Student: The target is bacterial 4-hydroxyphenylpyruvate dioxygenase: MTINFNPLGTDGFEFVEYTAATDDGINDLKRLFDSLGFAEIAKHRSKEAWLYRQGDINFIVNAQPHSQAEEFARIHGPSVCGMAFRVEDAAKAMAHALENGGEQYVTEIGPMELSIPAIYGIGESLLYFVDRYGSSSIYDVDFKFYPDAQKRLAEQDVGSMNWTTLLTT

The starting nanobody, numbered sequentially like the target, is: QVQLQESGGGLVQAGGSLRLSCAASGSISDFLSLGWYRQAPGKQRELVAVIIFIVIRYADSVKGRFTISRDNAKNTVYLQMDSLRPEDTAVYYCNAARLKDGLEEYWGQGTQVTVSS

Co-folded model of the target and the binder:
């Protein structure tokens, strides 16, 4: 059974989280995203994670030691370790996922950090449910934006996004 | 090592269509990005379309007219070009990148597209 993650008629995703097993791999991911027109606009306040943005698309590079991302990268190599879906109600989406056999991801949350509900996906990747998009940014709480972030964003071309049918198979 | 070979270029009248193909010598299923770039005489190479995992982006100048797609079974990336204009005249290059034993980036040799008025 699939959950409707796009109640507002948008593309249904908020961010994609990437990782790699080594510092060189992390630096290579950053270099690739720069070359594709993404800008690094913020660093996580307490973790080794960086926010890359182009238009409305957010990629997070996650290099946090002793984390789900590190373990995922150790097993699978450089890869997508998490995906965030836009939902109308995160608590309802979580409840529905748990009723259908999902396993909740539980982790410690630092002071003043957001609690974003997540379940495990394929290969112990994370599937997050985000119900804060538009006027209240989840990134403003957990990330420190660089002084020139707004300049970089204002100069970008806006792209289109076409999702595969990963959740239906 | 993966080699990329473009085909499908040629001379076409304005308003016409072409389909470019990029055949890879190996699997493309683990690539983080697959894309098409173009370079007109005297200009810098520019992005036309790219697939980044589950995201597809187009240059504003081609949005609505060009469609990028992939066929992993055939190890091939396509660029369907409709409503062609003289300003689309360029050499079109296939590009692919993955992170495996380091960053691997591959370019094709290019295929010429010429759109006459």

Tutor: Every structure and outcome here is computed, and none is measured.

Student: Binder Ile54 touches target Phe13 and Trp163, and binder Val55 meets target Ile57, Phe59 and Met161. With Ile54Ala+Val55Leu, is predicted binding tightened or loosened?

Tutor: Loosened, by the look of it. Leu55 reaches target Trp163 but leaves Phe59, while Ala54 only grazes the surface. Lost hydrophobic contact may be responsible, though the replacements aren't separated.

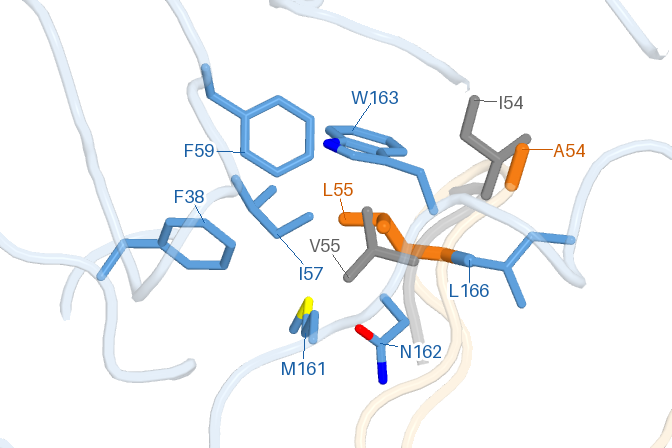
Ile54Ala+Val55Leu near target Phe59 and Trp163, with old side chains gray, new ones orange and target residues blue. Throughout, dashed lines are the polar contacts of just the one model drawn; the description keeps to bonds found in a majority of the models.

Student: Binder Phe53 rests on target Val16, Val80 and Met83, and binder Gly102 grazes target Asp28. Is Phe53Leu+Gly102Ser predicted to bind more strongly?

Tutor: No, it appears to bind more weakly. Leu53 trades target Val16 and Met83 for Tyr18 and Phe59, while Ser102 stays peripheral. The ring may fill that space better.

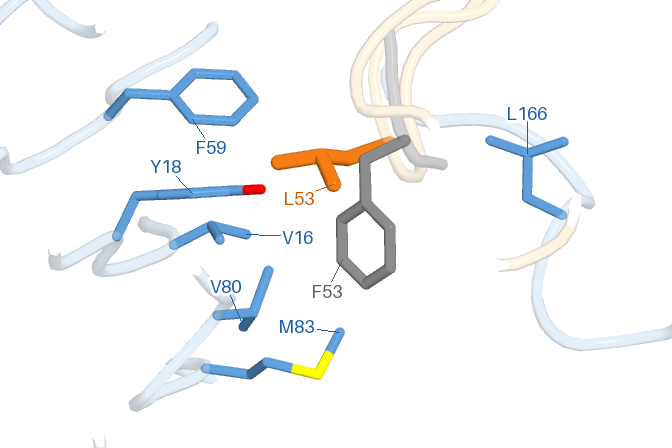
Phe53Leu beside target Val16, Val80 and Met83.

Student: Binder Ile52 contacts target Leu36, Phe38 and Phe59, and binder Ala97 brushes target Leu32. What's the predicted outcome of Ile52Thr+Ala97Asp?

Tutor: A large reduction, with no reliable bound arrangement. Both replacements bring polar groups toward hydrophobic residues, where shedding water is probably costly.

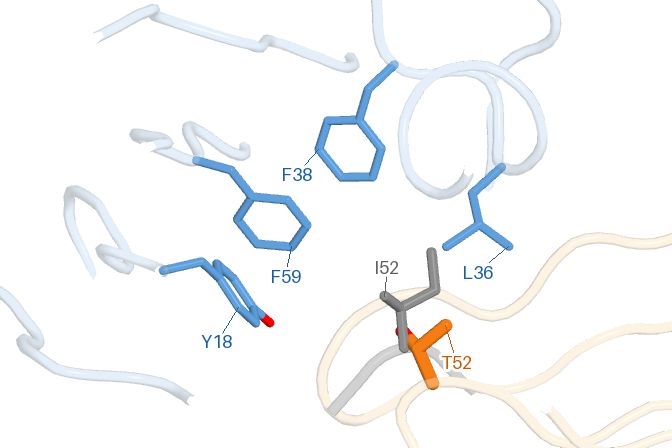
Ile52Thr beside target Leu36, Phe38 and Phe59.

Student: Binder Tyr58 hardly reaches target Ser160. With Tyr58Arg, is modelled binding tightened or loosened?

Tutor: Tightened, it seems, so this candidate becomes the running best. Arg58 forms a backbone-to-backbone hydrogen bond with target Ser160, and binder Arg57 gains a bond to the backbone of target Val158. The benefit may come from how the chain settles rather than from the added charge.

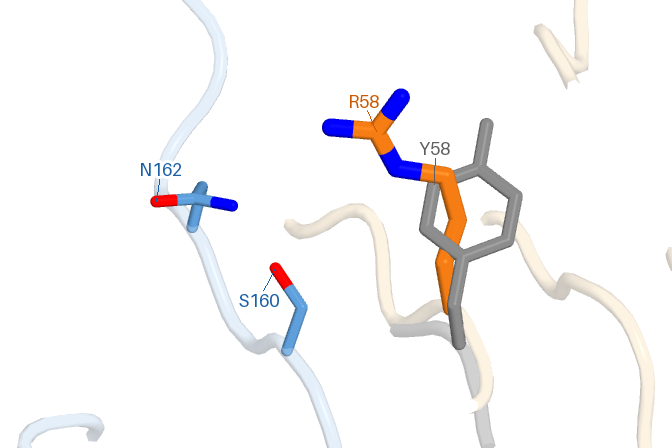
Tyr58Arg near target Ser160 and Asn162.

Student: Binder Ser33 touches target Leu36, and binder Leu99 lies against target Asp28, Leu29 and Pro78. Is Ser33Thr+Leu99Gly predicted to bind more strongly than the running best?

Tutor: No, far more weakly, and its placement is uncertain. Glycine removes the leucine side chain and makes the loop more flexible, a plausible cause, although Thr33 could contribute.

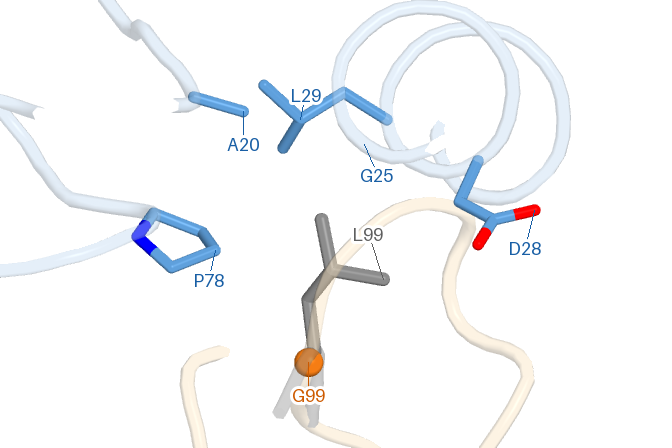
Leu99Gly, laid onto the earlier design's pose, near target Asp28, Leu29 and Pro78.

Student: Binder Leu103 touches target Asp28 and Leu32, and its backbone hydrogen-bonds to that aspartate. What's the computed outcome of Leu103Tyr?

Tutor: A reduction. Tyr103 keeps both neighbours but loses the hydrogen bond, and the binder's Ser33 and Arg57 each lose a contact. The bulkier ring may fit this pose awkwardly.

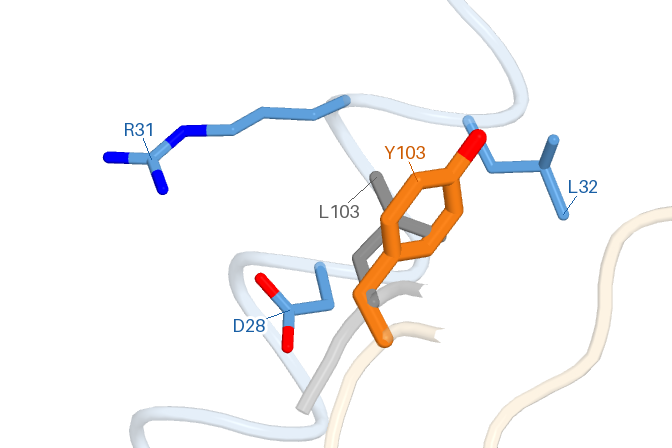
Leu103Tyr beside target Asp28, Arg31 and Leu32.

Student: With Leu103Lys, replacing that same leucine, is predicted binding tightened or loosened?

Tutor: Greatly loosened, and no dependable complex emerges. Despite the nearby aspartate, a charged side chain may be a poor partner for target Leu32.

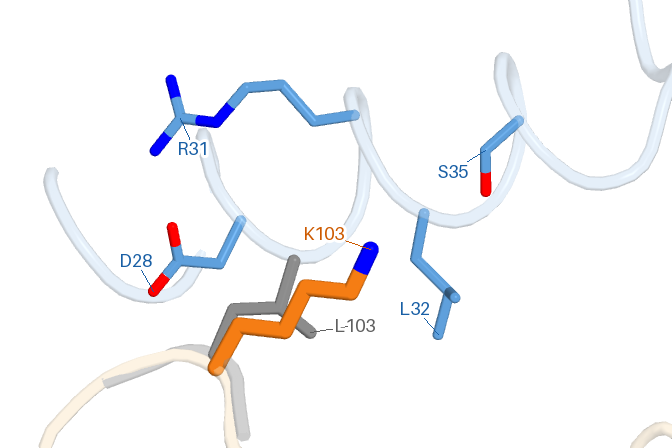
Leu103Lys near target Asp28, Arg31 and Leu32.

Student: Binder Ile52 now contacts target Leu36 and Phe59, and binder Arg58 pairs with the backbone of target Ser160. Is Ile52Leu+Arg58Ala predicted to bind more strongly?

Tutor: No, it appears much weaker, without a trustworthy pose. Leucine branches differently, and alanine might alter the backbone's preferred shape, but neither can be singled out.

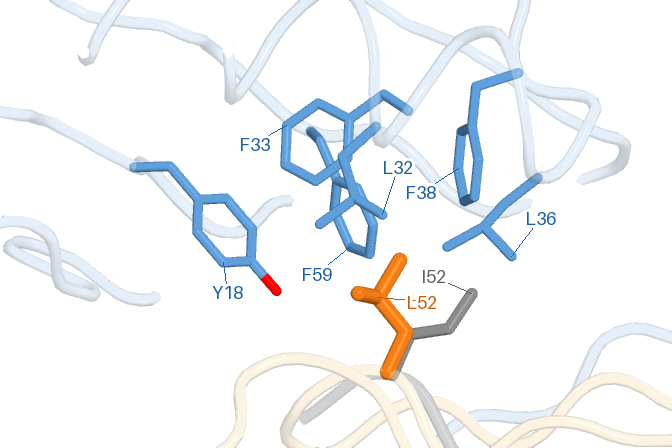
Ile52Leu among target Tyr18, Leu36 and Phe59.

Student: Binder Ile54 touches target Phe13, Val16 and Trp163, and bonds through its backbone to target Thr164. Changing it along with binder Ile52, what's the expected outcome of Ile52Val+Ile54Thr?

Tutor: A large reduction. Val52 loses target Phe59. Thr54 keeps the backbone bonds but exchanges its hydrophobic neighbours for target Leu166. Together they probably leave this patch poorly covered.

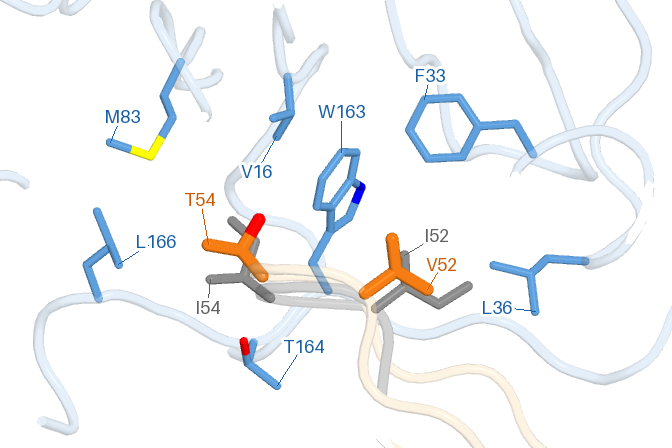
Ile52Val+Ile54Thr near target Leu36, Trp163 and Thr164.

Student: Binder Arg57 touches target Met161 and hydrogen-bonds to target Gln54 and the backbones of Leu36, Asp157 and Val158. With Arg57Val, is predicted binding tightened or loosened?

Tutor: Seemingly neither, so the running best stays. The pose shifts, and Val57 sits against target Ile57 and Met161. Hydrophobic contact may offset the lost hydrogen bonds.

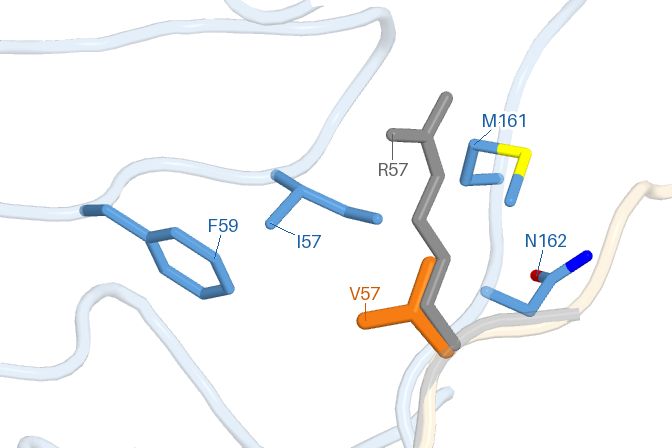
Arg57Val near target Ile57 and Met161, with the old binder laid onto the new pose.

Student: Binder Phe53 still rests on target Val16, Val80 and Met83. Is Phe53Leu alone predicted to bind more strongly?

Tutor: No, it appears weaker. Leu53 again meets target Tyr18, Phe59 and Val80. With no accompanying replacement, this supports a preference for the larger aromatic side chain.

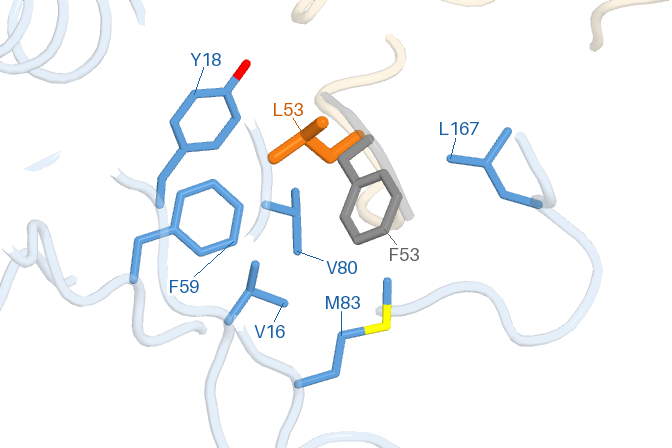
Phe53Leu among target Tyr18, Phe59 and Val80.

Student: Binder Arg57 retains its hydrogen bonds, and binder Leu103 its contacts with target Asp28 and Leu32. What's the predicted outcome of Arg57Met+Leu103Tyr?

Tutor: An improvement, and both carry forward. In a shifted pose, Met57 nestles against target Phe38, Ile57, Phe59 and Met161. Tyr103 keeps the backbone bond to target Asp28 and adds Arg31. Since Leu103Tyr alone is unfavorable, methionine may supply the gain or let the tyrosine fit.

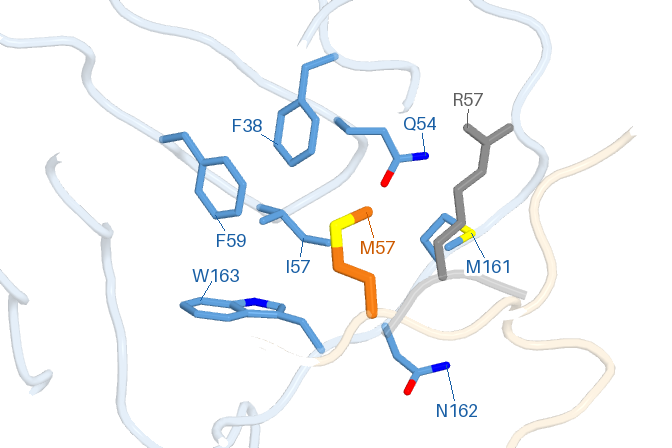
Arg57Met among target Phe38, Ile57, Phe59 and Met161.

Student: Binder Val55 now touches target Val16, Phe59 and Trp163, while binder Ala97 only skims target Leu32. With Val55Pro+Ala97Val, is modelled binding tightened or loosened?

Tutor: Tightened, by the look of it, giving a new running best. Pro55 adds target Phe13, Val97 presses against target Leu32, and binder Ile52 gains a backbone hydrogen bond to target Tyr18. Proline may steady the loop while valine fills a gap, but their shares are unknown.

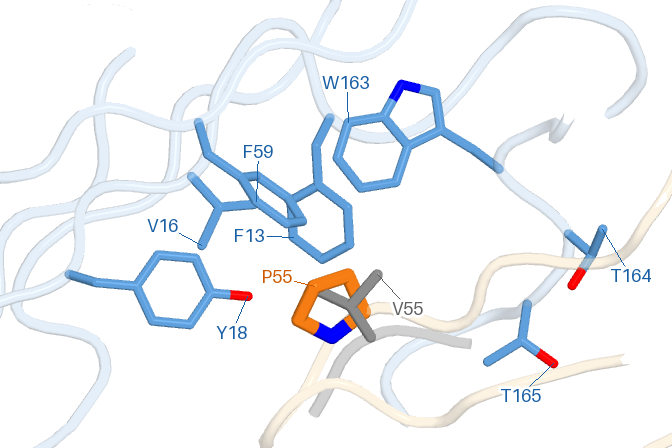
Val55Pro among target Phe13, Val16, Phe59 and Trp163.

Student: Binder Ile52 meets target Tyr18, Leu36 and Phe59, and binder Arg58 now pairs with the backbone of target Asn162. Is Ile52Val+Arg58Tyr predicted to bind more strongly?

Tutor: No, it appears comparable and isn't kept. Those contacts all survive, and Tyr58 adds target Thr164. Valine, branched like isoleucine, seems adequate in this setting.

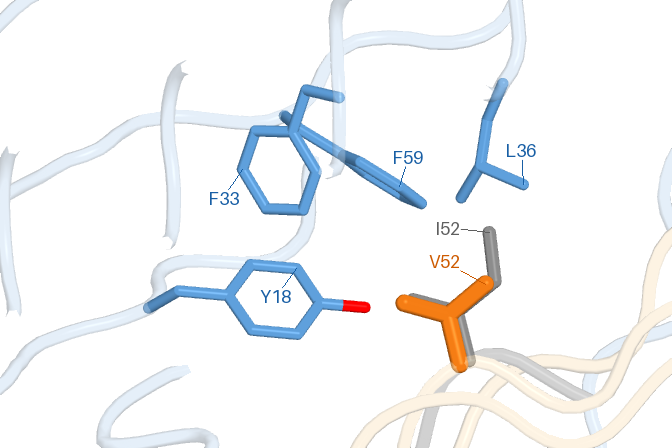
Ile52Val beside target Tyr18, Leu36 and Phe59.

Student: Binder Pro55 sits among target Phe13, Val16, Phe59 and Trp163, and binder Leu99 against target Asp28, Leu29 and Pro78. What's the computed outcome of Pro55Arg+Leu99Pro?

Tutor: A large reduction. Arg55 forms a salt bridge with target Asp11 but loses Phe13, and Pro99 retains only target Asp28. The charge pair probably cannot repay the lost packing.

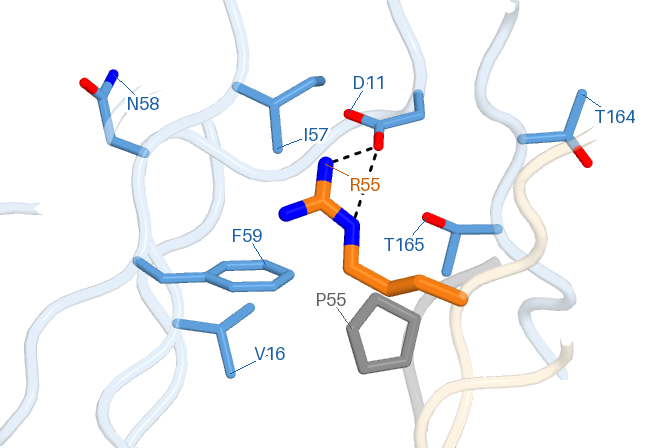
Pro55Arg near target Asp11, Val16 and Phe59.

Student: Binder Met57 touches target Phe38, Ile57 and Met161, and binder Tyr103 touches target Asp28, Arg31 and Leu32. With Met57Arg+Tyr103Leu, is predicted binding tightened or loosened?

Tutor: Sharply loosened, with no convincing placement. These are the starting residues, so they may be incompatible with the fit adopted around binder Pro55 and Val97.

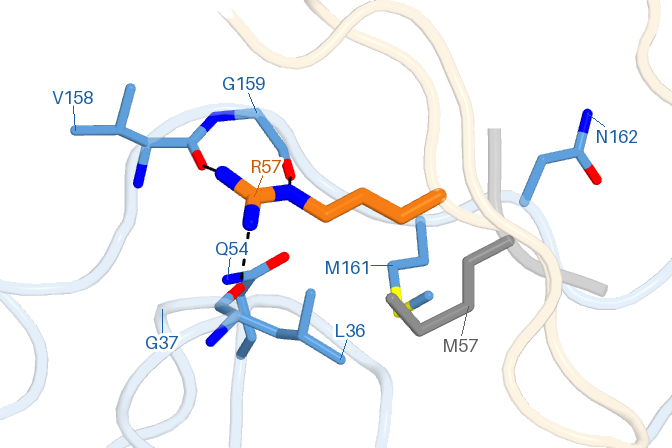
Met57Arg near target Leu36, Gln54 and Met161.

Student: Binder Arg58 still pairs with target Asn162. Is Arg58Tyr alone predicted to bind more strongly?

Tutor: No, it appears comparable, so arginine stays. Tyr58 keeps the backbone bond and touches target Thr164, while binder Ile56 and Asp60 lose their backbone bonds. Gains and losses may cancel.

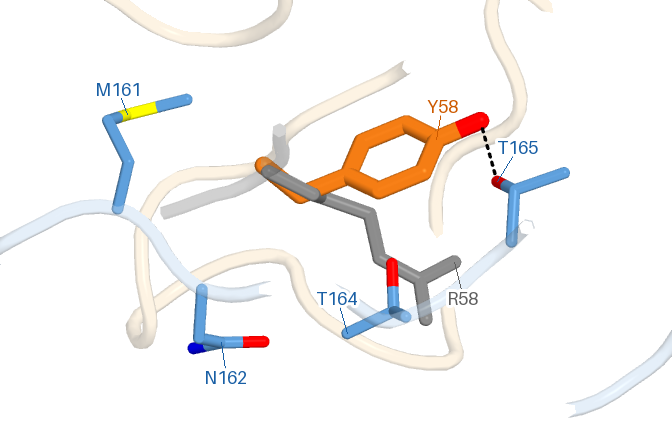
Arg58Tyr beside target Asn162 and Thr164.

Student: Which design is best overall?

Tutor: The one carrying Val55Pro+Arg57Met+Tyr58Arg+Ala97Val+Leu103Tyr, with a confidently modelled interface and predicted binding far better than at the start: QVQLQESGGGLVQAGGSLRLSCAASGSISDFLSLGWYRQAPGKQRELVAVIIFIPIMRADSVKGRFTISRDNAKNTVYLQMDSLRPEDTAVYYCNAVRLKDGYEEYWGQGTQVTVSS

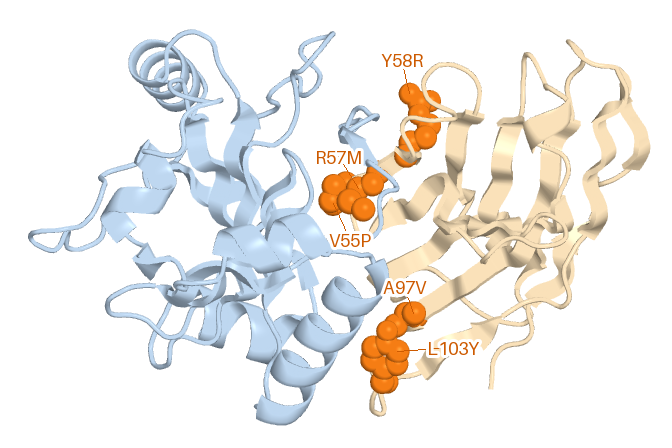
The whole final complex, with the target pale blue, the binder pale orange and side chains that differ from the start as orange spheres.

Student: What does this target want from a binder?

Tutor: The predictions favor hydrophobic coverage, edged by backbone hydrogen bonds to target Ser160, Asn162 and Thr164. In the binder's CDR2 loop, that means isoleucine or valine at 52 against target Leu36 and Phe59, phenylalanine at 53 and isoleucine at 54 near target Val80, proline at 55 by target Trp163, and methionine at 57 by target Met161. Binder position 58 bonds through its backbone and accepts arginine or tyrosine in the final setting.

Along the target helix bearing Asp28 and Leu32, they favor binder Val97, Leu99 and, alongside Met57, Tyr103. Several of these preferences rest on paired replacements. They disfavor leucine at binder position 53, lysine at 103, and combinations that strip hydrophobic bulk from 54 or 99 or put polar or charged groups at 52, 54, 55 or 97.